# Mutations at the interface of a nanobody with MlpB

An arginine stood out in the binding site on MlpB, a protein from Flavobacteriaceae, where it sat beside an aspartate, so that one strand presented opposite charges. All structures and outcomes described here were predicted computationally, and none was tested by experiment.

Target sequence: MSCNSNEKKEVVSQEISKKETLVVTPTKQVVSTSNFEIVENEKVCMVNDRYMTVKQIPIEADGTIYWGCCENCVKKLQENIAGVRNAKDPITGNEVDKANAVIVQNKENGVVFYFESKSSAEKFIASNS

Starting nanobody: QVQLQESGGGLVQPGGSLRLSCIASGRTSSIHEIGWFRQVPGKERTFVSGINLDFDSTYYVNSVKGRFTISRDRAKNTVYLQMNSLKPEDTAVYYCAARERQGFFSYWGQGTQVTVSS

Computed backbone of the complex, before any changes:
């Protein structure tokens, strides 16, 4: 059975802003033009590792809450939490539990990355502007 | 370790259709998602569509939603992008791309040209 959100196979297609390369002219006013942003954990499918536009289905395991987008993802979380719950922070290299992570999406395509701290997430965002 | 080979590009009139194919080979067991990006000369590559290989969940940017369909044939290890109702602004080099779980798209094909003009 395939994992289709009720939003169908349509993805969280954030309106991908045109191109950017809008050079931060410099100096001050550092307004981030990054395609990356911190998102709410409850709107992430932790099996597909994708930001969704709506609150996902909660699954409680070991006193923490994980989120899945459909019956198959919920079942995978329930039946194999150990295989799904962890991610690797791309800045620090440390393992992080997805339930406790700071989560960053790529707004272009909804792909998410998991970070052990807000500081790590912000470093990632700054490095990928 | 993972190699991607696109095919199916070409010249087509506005309103026409093309189907792109991407054959994946090598150490593909680590791949979480295969997708398509496109690039207009002088611009950055931009995401078009992706298919997650766990349960075939599909993703599209808004500008192609309803016109493009991504799918795959597991037996052939091939991902397809069916492009219908093509517009001149769809003209670009299309790249197949793949990512491992929790990674960037880091495997890329060589690209195939799609040109939509009368």
């Amino acid at each position: 059975m395939s994992c289709n959100s009720n939003e169908k196979k349509e993805v969280v297609s954030q309106e991908i802003s045109k191109k950017e390369t809008l050079v931060v002219t410099p100096t001050k006013q550092v307004v981030s033009t990054s395609n990356f942003e911190i998102v709410e954990n409850e709107k992430v499918c932790m099996v597909n590792d994708r930001y969704m536009t709506v609150k996902q289905i909660p699954i409680e395991a070991d006193g923490t809450i994980y989120w899945g987008c459909c019956e198959n993802c919920v079942k995978k979380l329930q039946e194999n939490i150990a295989g799904v719950r962890n991610a690797k922070d791309p800045i620090t290299g440390n393992e992080v539990d997805k339930a406790n992570a700071v989560i960053v999406q790529n707004k272009e395509n909804g792909v998410v990355f998991y970070f052990e701290s807000k500081s790590s997430a912000e470093k990632f965002i700054a490095s990928n502007s | 370790q993972v190699q991607l080979q696109e095919s199916g590009g070409g010249l087509v009139q506005p309103g026409g259709s093309l189907r792109l194919s991407c054959i994946a080979s090598g150490r593909t067991s680590s791949i979480h998602e295969i997708g398509w990006f496109r690039q207009v000369p002088g611009k950055e590559r931009t995401f078009v569509s992706g298919i997650n290989l766990d349960f075939d969940s599909t993703y599209y940017v808004n500008s192609v939603k309803g016109r493009f369909t991504i799918s795959r044939d597991r037996a052939k290890n091939t991902v397809y992008l069916q492009m219908n109702s093509l517009k001149p602004e769809d003209t670009a080099v299309y790249y197949c791309a793949a990512r491992e779980r929790q990674g960037f798209f880091s495997y890329w094909g060589q690209g195939t040209q799609v040109t939509v003009s009368s």

Residues are numbered sequentially along each chain, without an antibody scheme. Initially, the target's arginine, R50, formed a salt bridge with binder E33, while target D49 paired with binder R101. Each variant was compared with its parent, the best design up to that point.

## F104→Y

The F104→Y variant was expected to bind far more weakly than the parent. In CDR3, F104 had rested against target F36, F113 and F124. The added hydroxyl may have been hard to accommodate among these rings in this parent, but the variant yielded no reliable pose to confirm that.

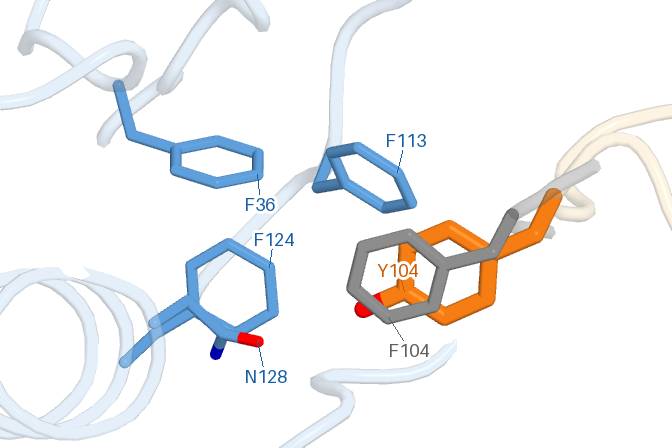
F104→Y is shown with target F36, F113, F124 and N128, with the old side chain in gray, the new one in orange and target residues in blue. Dashes in these pictures mark polar contacts in a single prediction; only those that persist from model to model count as bonds in the text.

## E33→W/F104→L

The E33→W/F104→L mutant was predicted to bind much less tightly than the parent. Tryptophan removed the CDR1 charge that had paired with target R50, and leucine removed the ring that had met the three target phenylalanines. The complex could not be modelled confidently, and either mutation could have been responsible.

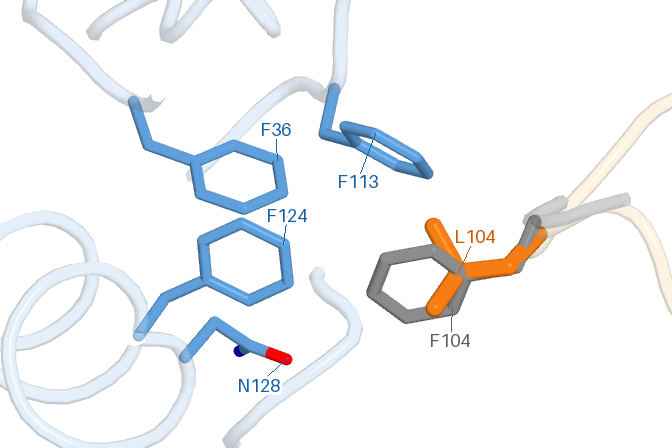
F104→L is overlaid on the parent's pose beside target F36, F113, F124 and N128.

## R99→P/R101→H

The computed effect of R99→P/R101→H on binding was strongly unfavorable. In CDR3, R99 had touched target V111 near R50, while R101 had bridged to target D49 and hydrogen-bonded to the V47 backbone. No dependable pose emerged. Proline could have distorted the loop, and the shorter, mostly neutral histidine would be a poor salt-bridge partner, but these effects were not separated.

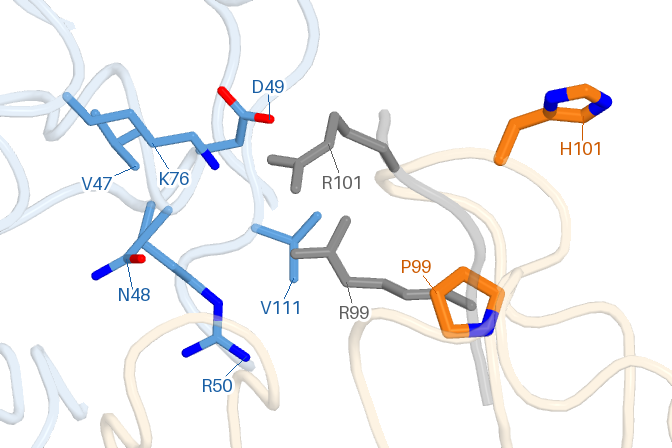
R99→P/R101→H is overlaid on the parent's pose with target V47, N48, D49, R50, K76 and V111.

## G103→S

G103→S looked like an improvement in predicted binding and was carried forward. This CDR3 glycine had grazed target V111 and F113, and serine only brushed F113, so the contacts did not explain the gain. Serine may have steadied the loop by restricting its backbone.

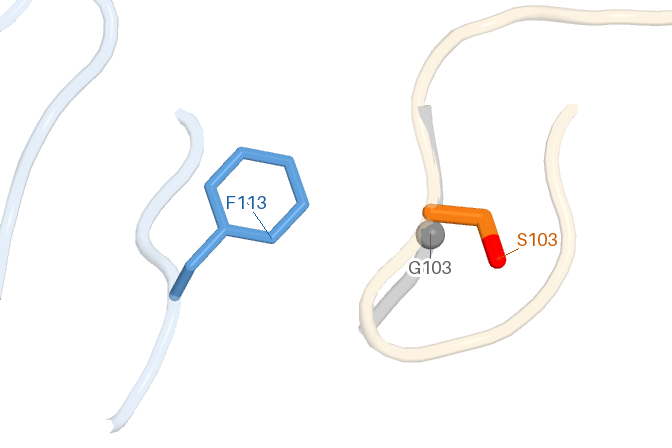
G103→S is shown beside target F113.

## E33→L

With E33→L applied, modelled binding was greatly reduced, and the binder could not be placed with confidence. Leucine is comparable to glutamate in size but cannot form the salt bridge to target R50. This single mutation suggested that the charge mattered, consistent with the earlier variant containing E33→W.

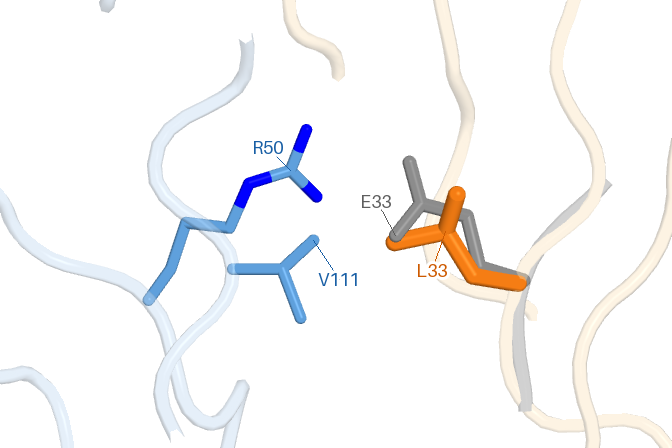
E33→L is superimposed on the parent's pose near target R50 and V111.

## N52→S

The N52→S variant was predicted to keep roughly the parent's affinity and was not adopted. Both small polar side chains made only glancing contact from CDR2 with target N48. Elsewhere, binder Q102 gained a hydrogen bond to the backbone of target N86, without evident net benefit.

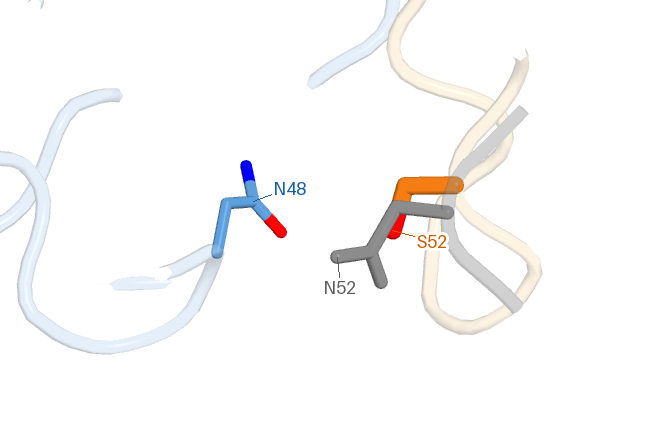
N52→S is shown beside target N48.

## Q102→W

The Q102→W variant was expected to bind more tightly, and it became the parent. Glutamine in CDR3 had contacted target A87 and hydrogen-bonded to the K88 backbone. Tryptophan lay against target D49, A87, K88, K98 and Y114, where its broad ring plausibly suited the tyrosine and the hydrocarbon stretches of the lysines. This apparently outweighed the loss of the backbone bond, of binder F55's contact with target N72, and of binder Y59's hydrogen bond to target N48.

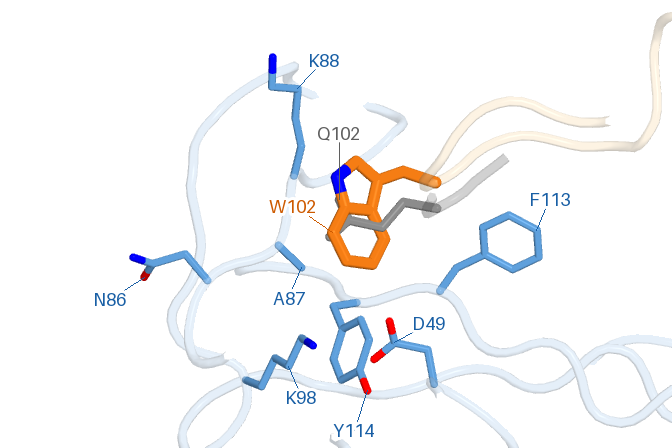
Q102→W is shown among target D49, N86, A87, K88, K98, F113 and Y114.

## T58→R/W102→S

The T58→R/W102→S mutant was predicted to bind far less strongly than the parent. In CDR2, T58 had hydrogen-bonded to target N4, and arginine introduced both bulk and charge there. Serine was probably too small to cover the surface occupied by binder W102. With two mutations and no trustworthy pose, the loss could not be assigned to either.

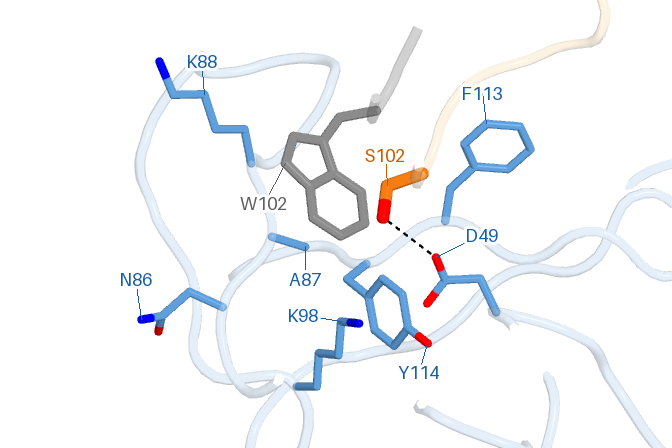
W102→S is shown among target D49, N86, A87, K88, K98, F113 and Y114.

## R99→D

For R99→D, the predicted effect on binding was highly unfavorable. Binder R99 had sat close to target R50, so reversing its charge might have seemed helpful, yet no convincing complex resulted. Arginine had also reached target V111, and the short aspartate may have sacrificed this contact or altered the shape of CDR3.

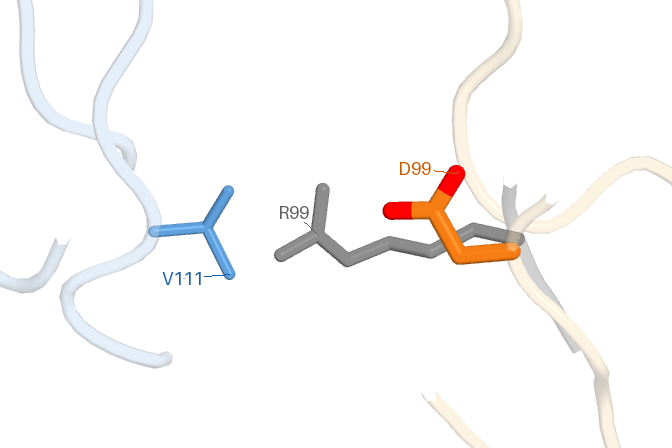
R99→D is overlaid on the parent's pose beside target V111.

## Y59→V/F105→M

Y59→V/F105→M looked like a large step backward in predicted binding. In CDR2, Y59 had hydrogen-bonded to target S5 and leaned against N6 and R50, whereas F105 in CDR3 had scarcely reached target N109. The tyrosine thus had more contacts to lose, but the new pose was uncertain and neither mutation was tested alone.

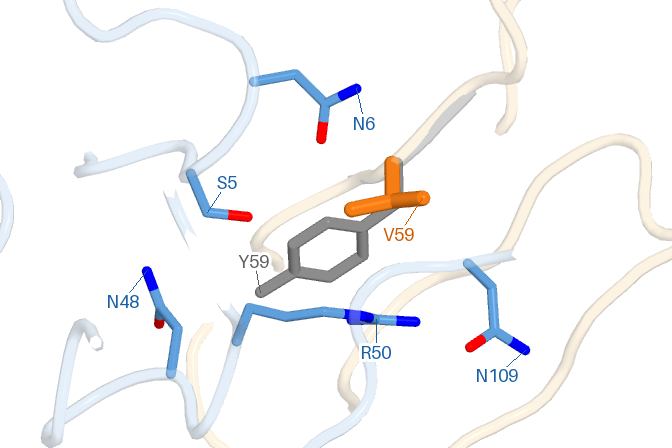
Y59→V is superimposed on the parent's pose with target S5, N6, N48, R50 and N109.

## Y59→E

With Y59→E applied, computed binding fell sharply, and no reliable arrangement was found. Glutamate could in principle have paired with target R50, but it lacked the flat ring that had lain against that arginine. Nearby opposite charge apparently could not substitute for the fit of tyrosine.

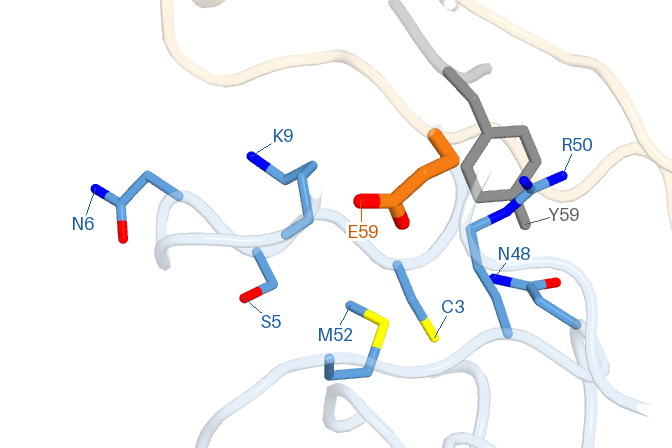
Y59→E is shown with target C3, S5, N6, K9, N48, R50 and M52.

## F55→T

The F55→T variant was predicted to lose much of the parent's affinity. The CDR2 phenylalanine had packed against target V47 and K76, whereas threonine only skimmed target S2, N48 and K76. Binder R101 also came near the like-charged target K98. Lost nonpolar packing was a likely cause, perhaps compounded by repulsion.

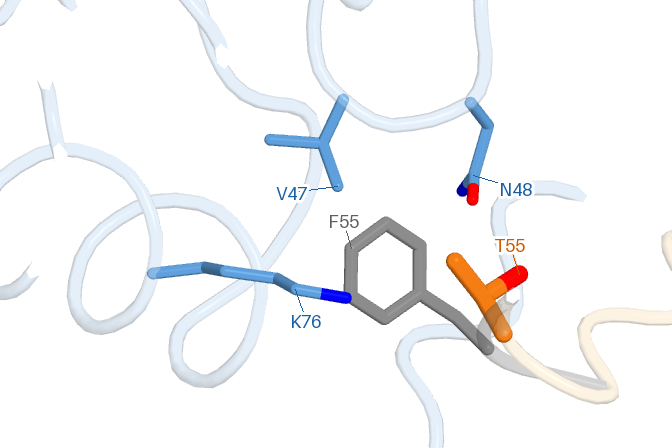
F55→T is shown with target V47, N48 and K76.

## F104→Y/S106→T

The F104→Y/S106→T variant was expected to bind more tightly than the parent, and both CDR3 mutations were kept. F104 had contacted target F36, F113, F124 and N128. In a shifted pose, Y104 packed against target F36, N106, V111 and F113 and hydrogen-bonded to N106 and N109. Neither serine nor threonine at binder position 106 touched the target consistently.

Binder S57 lost its hydrogen bonds to target N48 and the C3 backbone, binder W102 lost contact with target D49, and binder R101 approached target K98. Polar partners for the new hydroxyl may have compensated. However, F104→Y alone had fared very poorly in the starting design, so the difference could have depended on S106→T, on the inherited G103→S and Q102→W, or on their combination.

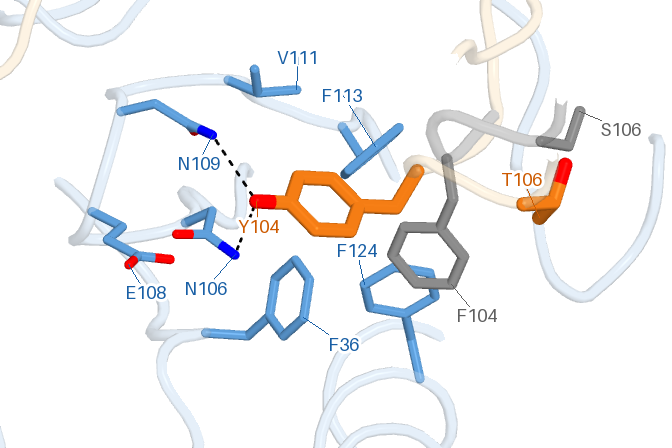
F104→Y/S106→T is shown with target F36, N106, E108, N109, V111, F113 and F124.

## R99→I

The R99→I mutant was predicted to bind far more weakly than the parent. Isoleucine removed the positive charge near target R50 and offered a nonpolar partner for V111, yet no pose was well supported. Together with the aspartate and proline variants, this suggested that arginine's length or its influence on the loop mattered more than the repulsion.

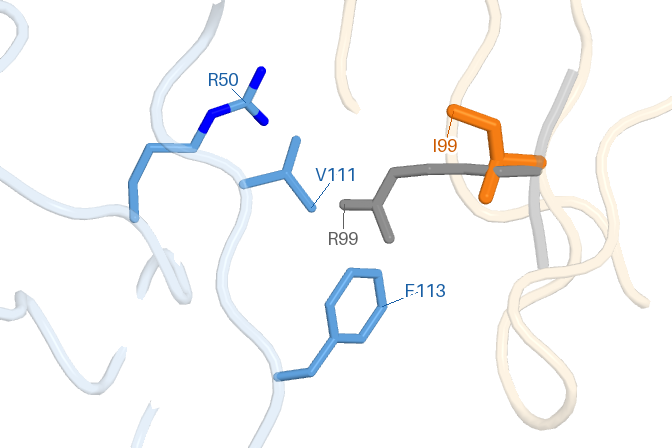
R99→I is overlaid on the parent's pose with target R50, V111 and F113.

## S103→Y

The computed effect of S103→Y on binding was favorable, and the mutation was retained. Serine had made only marginal contact with target F113, whereas tyrosine settled against P90 in a target loop. Aromatic rings often pack well on proline, which may explain the gain. The neighboring binder W102 also regained contact with target K98.

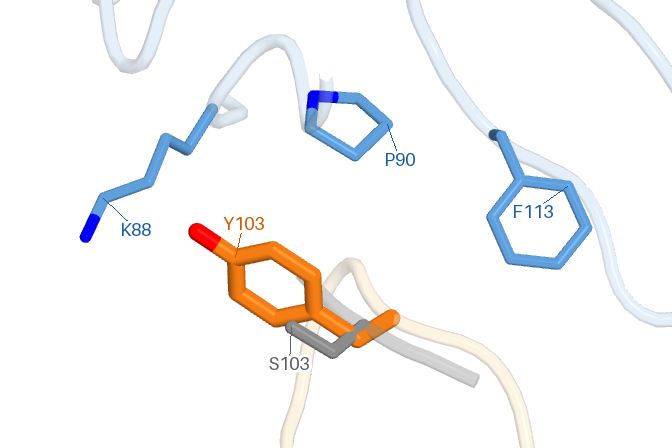
S103→Y is shown with target K88, P90 and F113.

## Y59→W/R101→W

Y59→W/R101→W looked like a major setback for predicted binding. Binder Y59 had rested on target R50, and binder R101 had formed a salt bridge with target D49 despite lying near K98. The variant could not be positioned reliably. Removing that bridge or crowding the interface with larger rings could each have contributed.

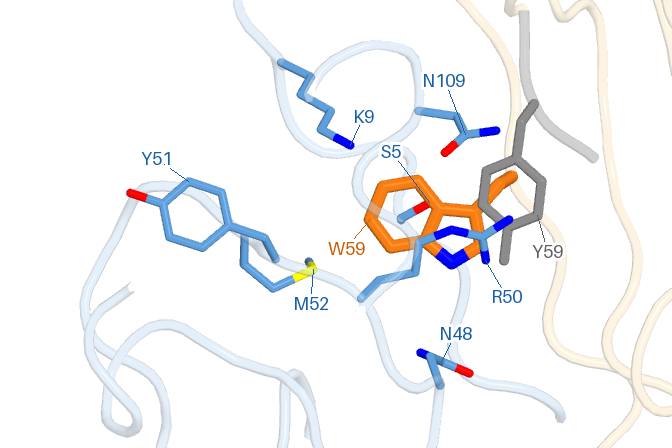
Y59→W is shown with target S5, K9, N48, R50, Y51, M52 and N109.

## The resulting design and the preferences of MlpB

The best design carried Q102→W/G103→Y/F104→Y/S106→T, all in CDR3. It was predicted to bind far better than the starting nanobody, and its interface was modelled with confidence.

Final sequence: QVQLQESGGGLVQPGGSLRLSCIASGRTSSIHEIGWFRQVPGKERTFVSGINLDFDSTYYVNSVKGRFTISRDRAKNTVYLQMNSLKPEDTAVYYCAARERWYYFTYWGQGTQVTVSS

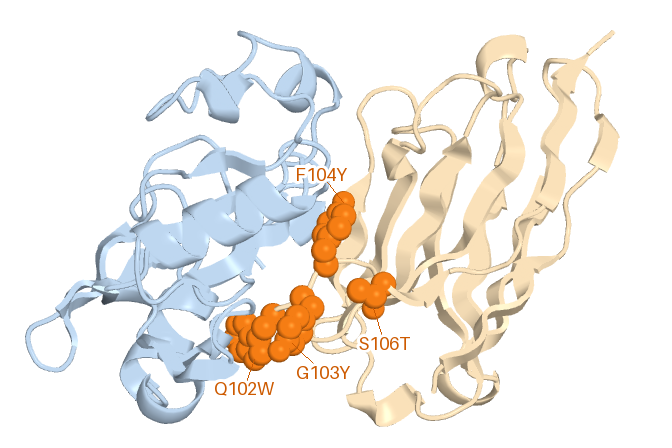
The whole final complex is shown with the target in pale blue, the binder in pale orange and side chains that differ from the start as orange spheres.

The predictions favored three consecutive aromatic residues in CDR3: W102 against target A87, K88, K98 and Y114, Y103 on target P90, and Y104 between target F36, V111 and F113, with hydrogen bonds to target N106 and N109. Tyrosine at binder position 104 was favored only alongside the other CDR3 mutations.

Around this patch, the models favored an acid at binder position 33 for target R50, tyrosine at 59 against the same arginine, a large nonpolar ring at 55, and arginine at 99 reaching target V111. They also supported keeping binder R101 opposite target D49, although it was only ever mutated together with another residue. Framework F47 and K65 contacted target loops but were not varied, and binder position 52 tolerated serine. The predictions argued against removing the salt bridges, shrinking the interface aromatics, or replacing a well-packed side chain solely to improve charge matching with target R50.